# Editing a minibinder against a DUF2384 domain-containing protein

An isoleucine sits in a loop of the target, an oily side chain just along from a glutamate and two serines. Nearby helices complete the site with a mixture of hydrophobic and charged residues. The target is a DUF2384 domain-containing protein from Bacteroidota, possibly a single domain of it, and the binder is a helical minibinder of 64 residues.

Target sequence: MATALKLFETKNGEFSYDWNDDKRSYLLIKLVREGIPYSDFAKVLNASSFSSQEWANFLNISVRTLERHREENKIFRQEQSERILSIFQLLNYGKSVFGTNEDFFEWLGSESIALGGIKPKELLDTSIGIHMVKDELGRLEHGVLA

Starting binder: MSFKEAEKVVIDLVEELKAAGDYESAEKVFRRFATIEGLKYIKRLHKEGLSKEEIKKVLLELVQ

Modelled complex:
């Protein structure tokens, strides 16, 4: 489990993701079923610009529960582990689309006309919302396929 | 200029073109410039000193 994030890591310690890699998808399923320890989550947290409160909201847990996971290096439940990896995949994709985390996180935190006037980061607390953000990133990357 | 502001420039132009009945140009503007590369281009034009209205003219000329 300690190497879960290495599936996405590049030569320079940066992370990347390709949604179309079936072998990677099966490894992710295995990792989700085993559960992510806080020590691996901490790497995702530190690679993002989201606060602990935002992450707690994304995972549908209290900040206090998140702090207990930190203190005890607890393993997140399968549903929380899947959410952590889904958001991590989205963050890597968004960085690749925008070129920098700075630009991507600016977009995440700004109201989006294409998403009905809400901030994309407000959608990350559900799988449907994460999928909507992923689709909008695809549109931004490739344009409208008509 | 933020990505939100650049997006608004594109959407405002699209709506202006639709109101004028020019749906072909509206579609071309959206398809080409409501992308990351399009939004970055708009941000660059604004940084170079073009007003939002001047930027809209440039975008329209590029799809016609």
């Amino acid at each position: 489990m300690a190497t879960a994030l290495k599936l996405f890591e590049t030569k320079n310690g940066e992370f990347s993701y390709d949604w179309n890699d079936d072998k990677r998808s099966y490894l992710l399923i295995k990792l989700v079923r085993e559960g992510i320890p806080y020590s691996d989550f901490a790497k995702v947290l530190n690679a993002s610009s989201f606060s602990s409160q935002e992450w707690a909201n994304f995972l549908n847990i209290s900040v206090r529960t998140l702090e207990r996971h930190r203190e005890e290096n607890k393993i997140f439940r399968q549903e929380q582990s899947e959410r952590i990896l889904s958001i991590f995949q989205l963050l890597n994709y968004g960085k690749s689309v925008f070129g920098t985390n700075e630009d991507f996180f600016e977009w995440l935190g700004s109201e989006s006309i294409a998403l009905g006037g809400i901030k994309p980061k407000e959608l990350l607390d559900t799988s449907i919302g994460i999928h909507m953000v992923k689709d909008e990133l695809g549109r931004l990357e490739h344009g409208v396929l008509a | 200029m933020s990505f939100k502001e650049a997006e608004k420039v594109v959407i405002d132009l699209v709506e202006e073109l639709k109101a004028a009945g020019d749906y072909e140009s509206a579609e071309k503007v959206f398809r080409r410039f409501a992308t990351i590369e399009g939004l970055k281009y708009i941000k660059r034009l604004h940084k170079e000193g073009l007003s939002k209205e001047e930027i809209k003219k440039v975008l329209l000329e590029l799809v016609q």

Every structure here is computed, and every outcome is inferred from those models without any measurement. Each mutant is compared with the parent, the best design so far, and its edits carry forward only if it ranks higher.

## Phe3Arg

Phe3Arg is predicted to be harmful. In the parent, Phe3 of helix 1 rests against the target's Phe98, Asp103 and Glu106, and its backbone hydrogen-bonds to Glu106. Arginine might seem a good match for two acids, yet the mutant cannot be placed reliably on the target. The ring's packing probably matters more here than a complementary charge.

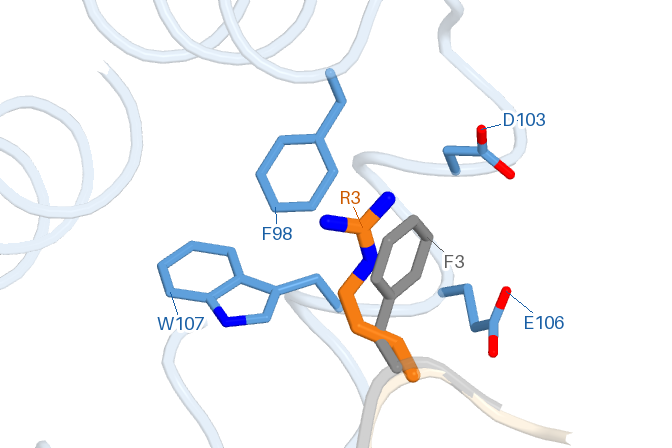
Phe3Arg overlaid on the parent's pose, with the old side chain gray, the new one orange, and target residues Phe98, Asp103, Glu106 and Trp107 blue. Dashes in these pictures mark polar contacts in a single prediction; the text goes by what most predictions agree on, which may be fewer bonds.

## Thr35Asn

The Thr35Asn mutant ranks lower. Thr35 lies in a binder loop and only grazes the target's Arg139, Leu140 and Gly143, but with asparagine the binding mode becomes uncertain. Such light contacts do not explain the loss, which may involve the shape of the loop.

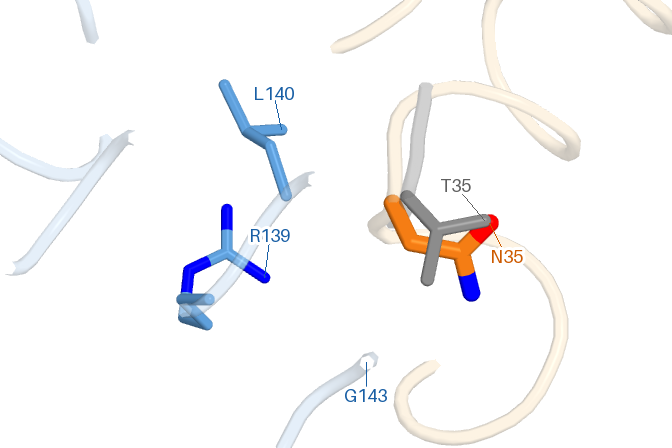
Thr35Asn beside target residues Arg139, Leu140 and Gly143.

## Glu7Asp+Thr35Ser

Glu7Asp+Thr35Ser comes out behind in the prediction. The parent's Glu7, in helix 1, lies against the target's Ile113 and hydrogen-bonds to the backbone of Ile113 and Ala114. Each edit keeps its functional group and removes just one carbon, yet no dependable complex emerges. Either could be responsible.

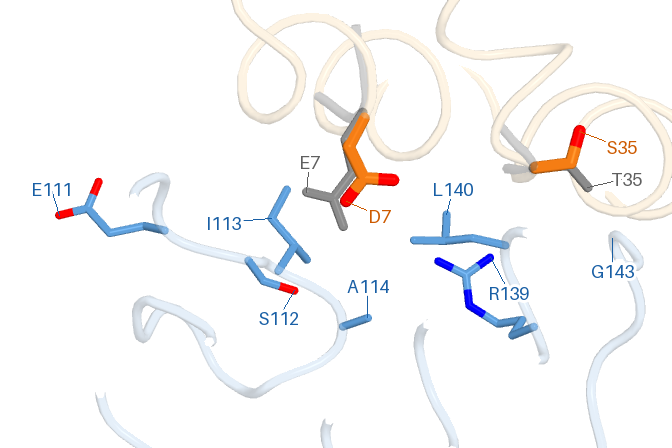
Glu7Asp+Thr35Ser with the target's Ile113, Ala114, Arg139 and Leu140.

## Ile11Tyr

Ile11Tyr makes a far better predicted binder and becomes the parent. Both side chains reach from helix 1 to the target's Ile113, so the partner is unchanged. A flat aromatic ring may cover that hydrophobic loop residue more fully than a branched isoleucine can.

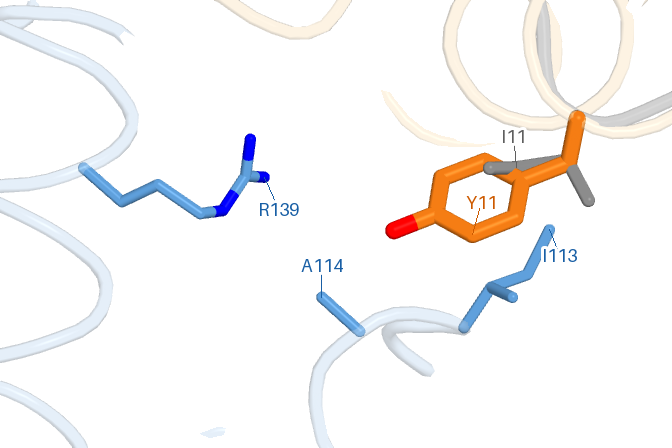
Ile11Tyr near target residues Ile113, Ala114 and Arg139.

## Tyr11Glu+Arg31Tyr

Tyr11Glu+Arg31Tyr is far inferior by the score. In the parent, Tyr11 meets the target's Ile113, and Arg31 of helix 2 meets its Val144. The mutant has no trustworthy placement. A carboxylate would be poor cover for an isoleucine, although the edit at position 31 may contribute too.

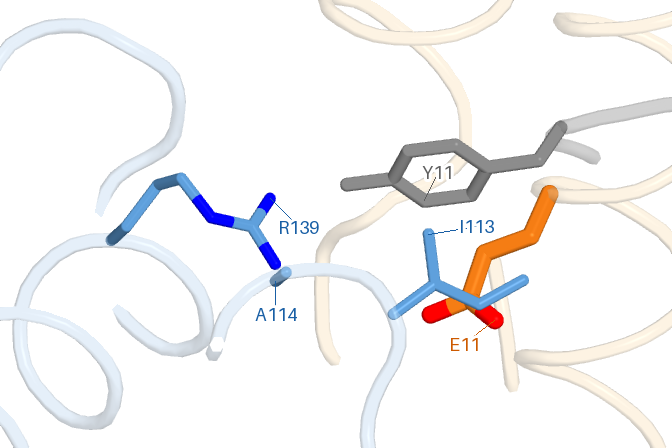
The Tyr11Glu edit with the target's Ile113, Ala114 and Arg139.

## Arg31Asn+Ile36Val

Arg31Asn+Ile36Val ranks higher, and both edits carry forward. Asn31 only brushes the target's Gly143 and Val144. In helix 3, Val36 does what isoleucine did, nestling against the target's Val97, Phe98 and Leu140 and sharing a backbone-to-backbone hydrogen bond with Leu140. The binder's Glu7 also ceases to sit near the like-charged target Glu136. Smaller side chains may let the binder settle more comfortably, but neither edit can be credited alone.

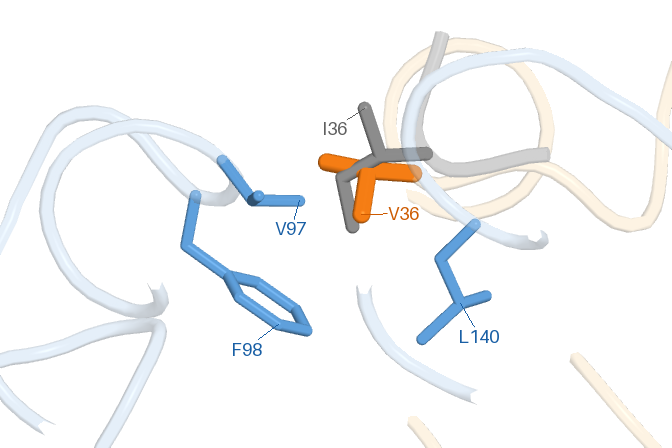
The Ile36Val edit against target residues Val97, Phe98 and Leu140.

## Phe3Ile+Lys4Glu

Phe3Ile+Lys4Glu is a poorer predicted binder. Ile3 still touches the target's Glu106 and Trp107 but misses Phe98 and Asp103, which the ring also reaches. Next door, Glu4 replaces a salt bridge to the target's Glu111 with a pairing of like charges, and the binder's Glu7 again approaches the target's Glu136. Both lost packing and repulsion are plausible costs.

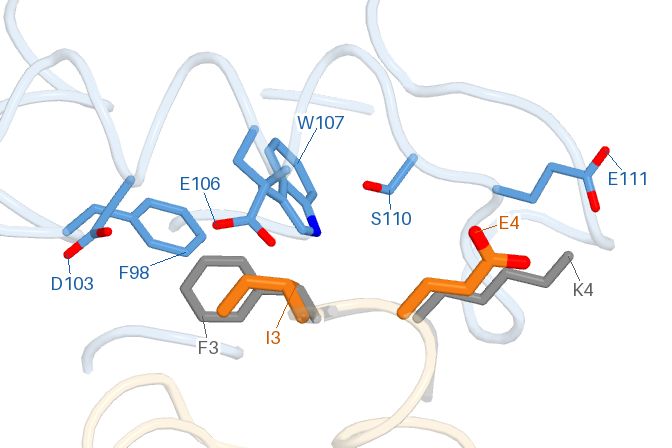
Phe3Ile+Lys4Glu with the target's Phe98, Asp103, Glu106, Trp107 and Glu111.

## Glu7Thr+Tyr11Met

Glu7Thr+Tyr11Met falls far behind in the prediction. Both parent residues hold the target loop at Ile113, and without them the binder's position is unclear. Threonine is probably too short for glutamate's hydrogen bonds, while methionine stays hydrophobic but lacks a flat face. Their effects cannot be separated here.

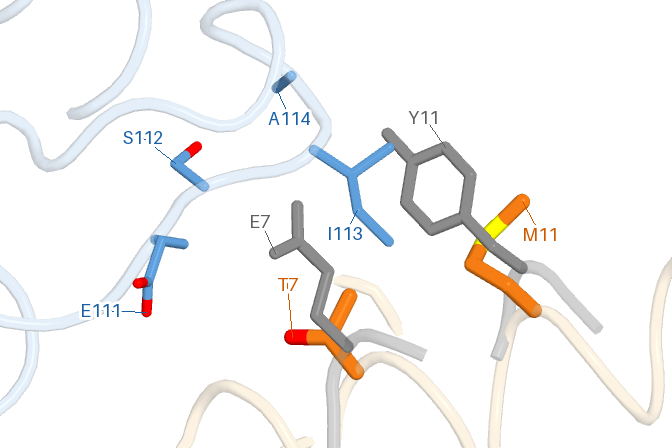
Glu7Thr+Tyr11Met along the target loop from Glu111 to Ala114.

## Phe3Ser+Lys43Met

With Phe3Ser+Lys43Met, the design ranks much lower. Serine offers little to fill the ring's place by the target's Phe98 and Trp107. Methionine cannot form the salt bridge that Lys43, in helix 3, makes with the target's Glu106. Two holds on the same region go at once, and no convincing complex is modelled.

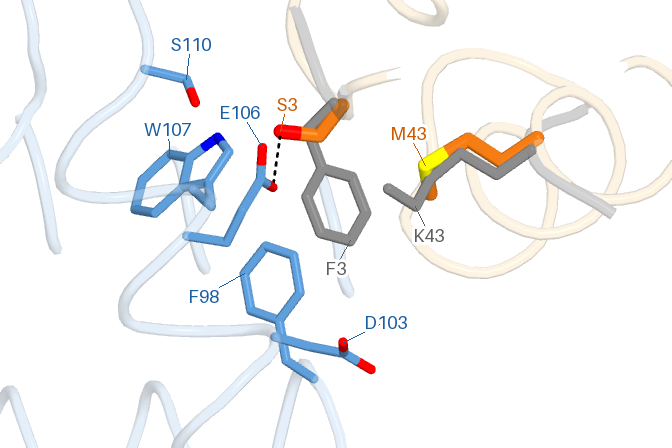
Phe3Ser+Lys43Met around target residues Phe98, Asp103, Glu106 and Trp107.

## Glu7Asp

On its own, Glu7Asp is predicted to be harmful. Glutamate lies along the target's Ser112 and Ile113 and hydrogen-bonds to the backbone of Ile113 and Ala114, whereas aspartate scarcely reaches Ile113. Because the charge is the same, the comparison points to length: a carboxylate must get close to the backbone to accept its hydrogen bonds.

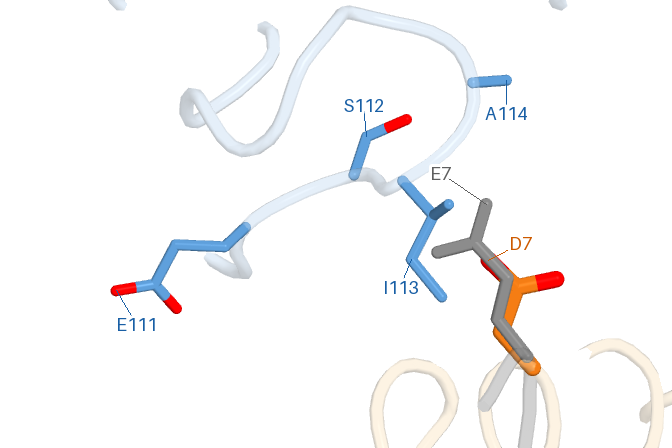
Glu7Asp beside the target's Ser112, Ile113 and Ala114.

## Phe3Ser+Glu7Lys

Phe3Ser+Glu7Lys is a much poorer predicted binder. Helix 1 gives up both the ring beside the target's Trp107 and the carboxylate facing its loop, leaving the docking unresolved. Lysine has ample length, but as a hydrogen-bond donor it cannot take over glutamate's role as an acceptor.

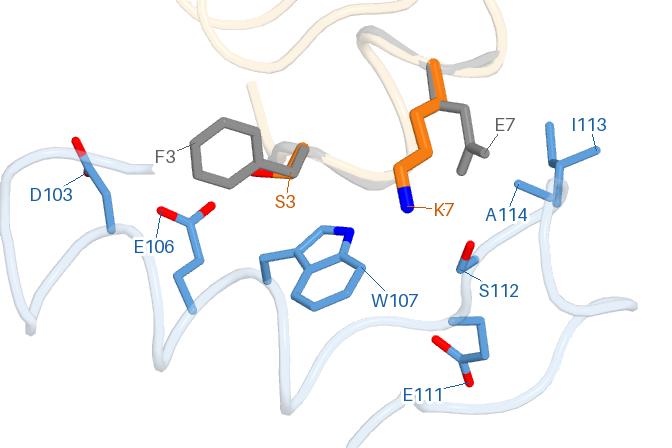
Phe3Ser+Glu7Lys overlaid on the parent's pose, with target residues Glu106, Trp107, Ile113 and Ala114.

## Phe3His+Lys40Asp

Phe3His+Lys40Asp is predicted to be very harmful. The parent's Lys40, in helix 3, hydrogen-bonds to the backbone of the target's Phe98 and forms a salt bridge with its Asp103. The mutant finds no reliable arrangement. Aspartate would set acid against acid, and histidine is a smaller, more polar ring than phenylalanine, so both may hurt.

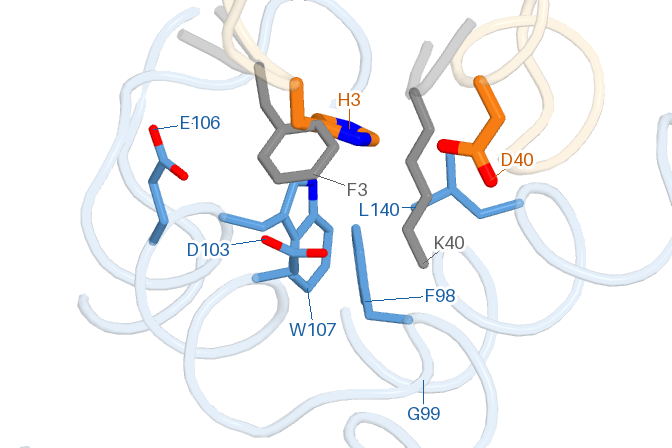
Phe3His+Lys40Asp near the target's Phe98, Asp103, Glu106 and Trp107.

## Phe3Ile+Glu7Phe

Phe3Ile+Glu7Phe comes out behind in the prediction. Phe7 leaves the target loop for Trp107 and Leu140, while Ile3 packs only against the target's Phe98 and Asp103.

Other contacts shift too. The binder's Ser2 gains a hydrogen bond to Glu106, and its Phe30 moves from Val144 to Arg139. Its Lys4 loses the salt bridge to Glu111, and its Lys40 the hydrogen bond to Phe98. The new contacts apparently do not repay those lost.

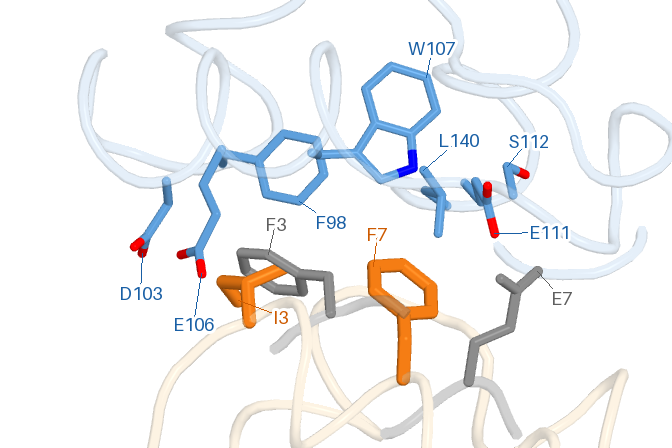
Phe3Ile+Glu7Phe with target residues Phe98, Asp103, Trp107 and Leu140.

## Phe30Trp+Val36Leu

The Phe30Trp+Val36Leu mutant ranks far lower. Phe30 in helix 2 leans on the target's Val144, but tryptophan gives this up and merely skims Arg139. Leu36 keeps valine's partners and its backbone hydrogen bond. The visible loss is at position 30, though leucine's different shape could also matter.

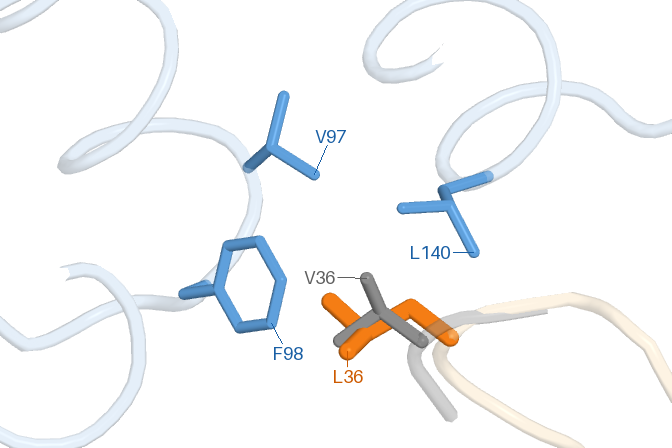
The Val36Leu edit against the target's Val97, Phe98 and Leu140.

## Tyr11Phe+Val36Ile

By the score, Tyr11Phe+Val36Ile is greatly inferior. Phe11 still covers the target's Ile113 and adds Ala114, and Ile36 retains valine's contacts. The binder's Glu7 moves near the target's Glu136, but the contacts hardly explain so large a drop. The missing hydroxyl, the added carbon or both may be responsible.

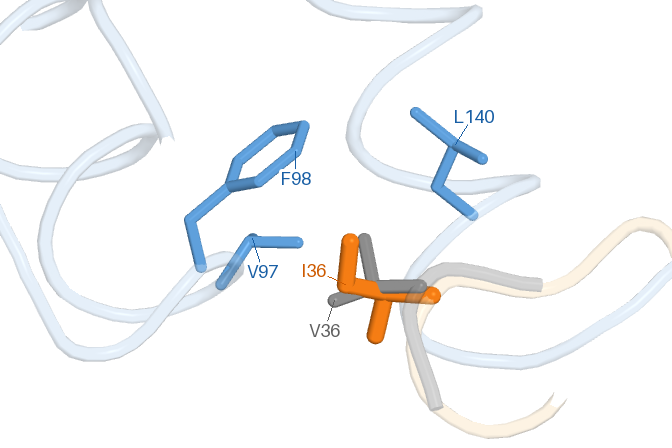
The Val36Ile edit beside target residues Val97, Phe98 and Leu140.

## Lys4Thr+Leu39Met

Lys4Thr+Leu39Met is predicted to be helpful, and the pair passes into the parent. Thr4 stays against the target's Glu111, exchanging lysine's salt bridge for a hydrogen bond to that residue's backbone. Met39 in helix 3, like leucine, makes only glancing contact with the target's Leu140. A short side chain may hold the loop more firmly than a flexible lysine, but neither edit is tested alone. The binder's Glu7 is near the target's Glu136 here too, so that proximity seems tolerable.

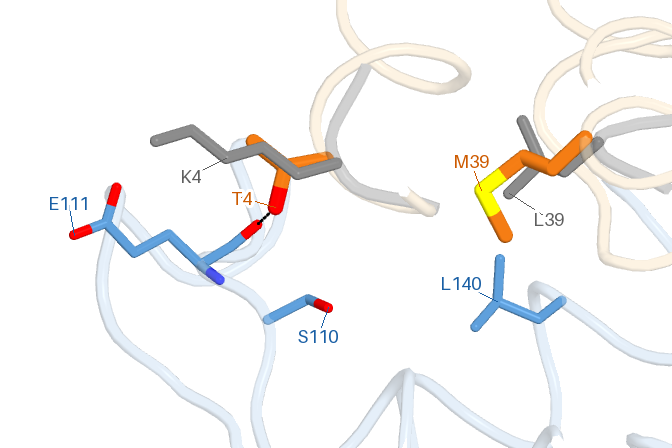
Lys4Thr+Leu39Met with the target's Ser110, Glu111 and Leu140.

## Glu7Asp+Lys8Val

Glu7Asp+Lys8Val comes out far behind in the prediction. Val8 in helix 1 touches the target's Ile113, as lysine does. Asp7 again loses the hydrogen bonds to the loop and most of its packing. This agrees with Glu7Asp alone, although the steeper fall could reflect Val8 or the different parent.

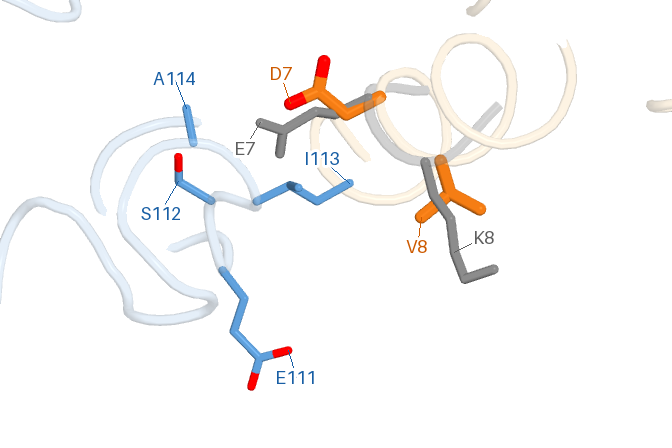
Glu7Asp+Lys8Val along target residues Glu111 to Ala114.

## Lys43Leu

Lys43Leu yields a far poorer predicted binder. The salt bridge to the target's Glu106 disappears, and leucine finds no lasting partner. Helix 1 shifts as well: Phe3 loses its packing against Glu106, Glu7 leaves Ser112, and Thr4 trades its hydrogen bond to Glu111 for contact with Ser110. The lysine appears to help seat the binder beyond its own contact.

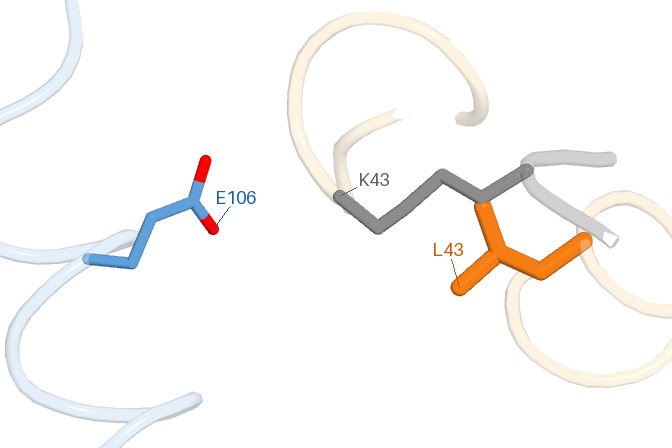
Lys43Leu opposite the target's Glu106.

## Phe30Met+Met39Gly

Phe30Met+Met39Gly ranks much lower. Position 30 lets go of the target's Val144, and position 39 loses its faint touch on Leu140. The binder's Phe3 slips from Asp103 and Glu106, and its Thr4 loses the hydrogen bond to Glu111. New contacts from Thr4 and Lys43 to the target's Ser110 and Asp103, respectively, seem not to compensate. Glycine may also loosen helix 3.

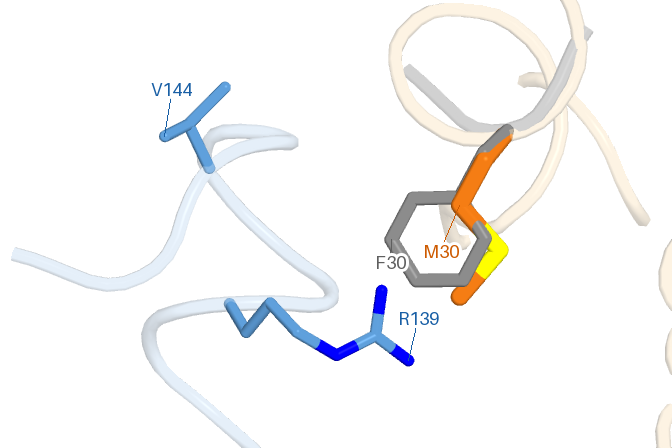
The Phe30Met edit near target residues Arg139 and Val144.

## Lys4Thr+Ile11Tyr+Arg31Asn+Ile36Val+Leu39Met

The best design overall carries these five edits. It ranks far higher than the start, and its interface is predicted with confidence.

Final binder: MSFTEAEKVVYDLVEELKAAGDYESAEKVFNRFATVEGMKYIKRLHKEGLSKEEIKKVLLELVQ

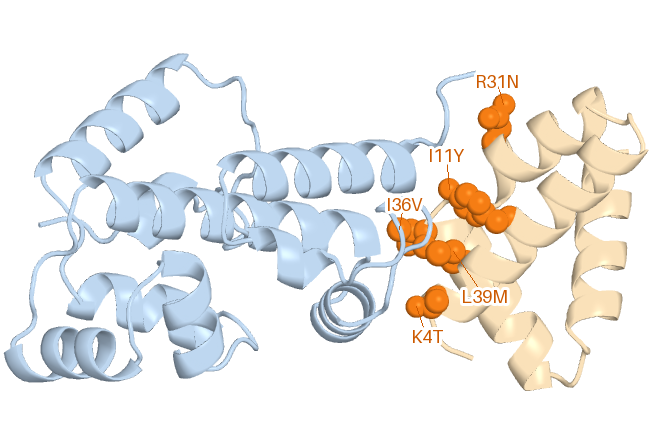
The whole final complex, with the target pale blue, the binder pale orange, and side chains that differ from the start as orange spheres.

## What this target wants from a binder

At the target's Ile113 loop, the predictions favor glutamate at binder position 7, long enough to hydrogen-bond to the backbone, and tyrosine at 11, the only gain traced to a single edit. Threonine at 4 also bonds to this loop and is favored jointly with methionine at 39.

On the target's helices, they favor phenylalanine at binder position 3, against Phe98 and Trp107, and a compact hydrophobic residue at 36, against Val97, Phe98 and Leu140. Valine leads there, though it is only ever compared alongside another edit. Binder lysines at 40 and 43 complement the target's Asp103 and Glu106, with the clearest evidence for 43. The favored design also keeps Phe30 and carries Asn31, both against the target's Val144, and retains Thr35 in its loop.

The predictions argue against shortening the binder's Glu7, replacing its Phe3 or Tyr11, removing the charge at 43, or facing the target's acids with more acids. Even conservative edits deserve caution, since a mutant can keep its contacts and still rank far lower.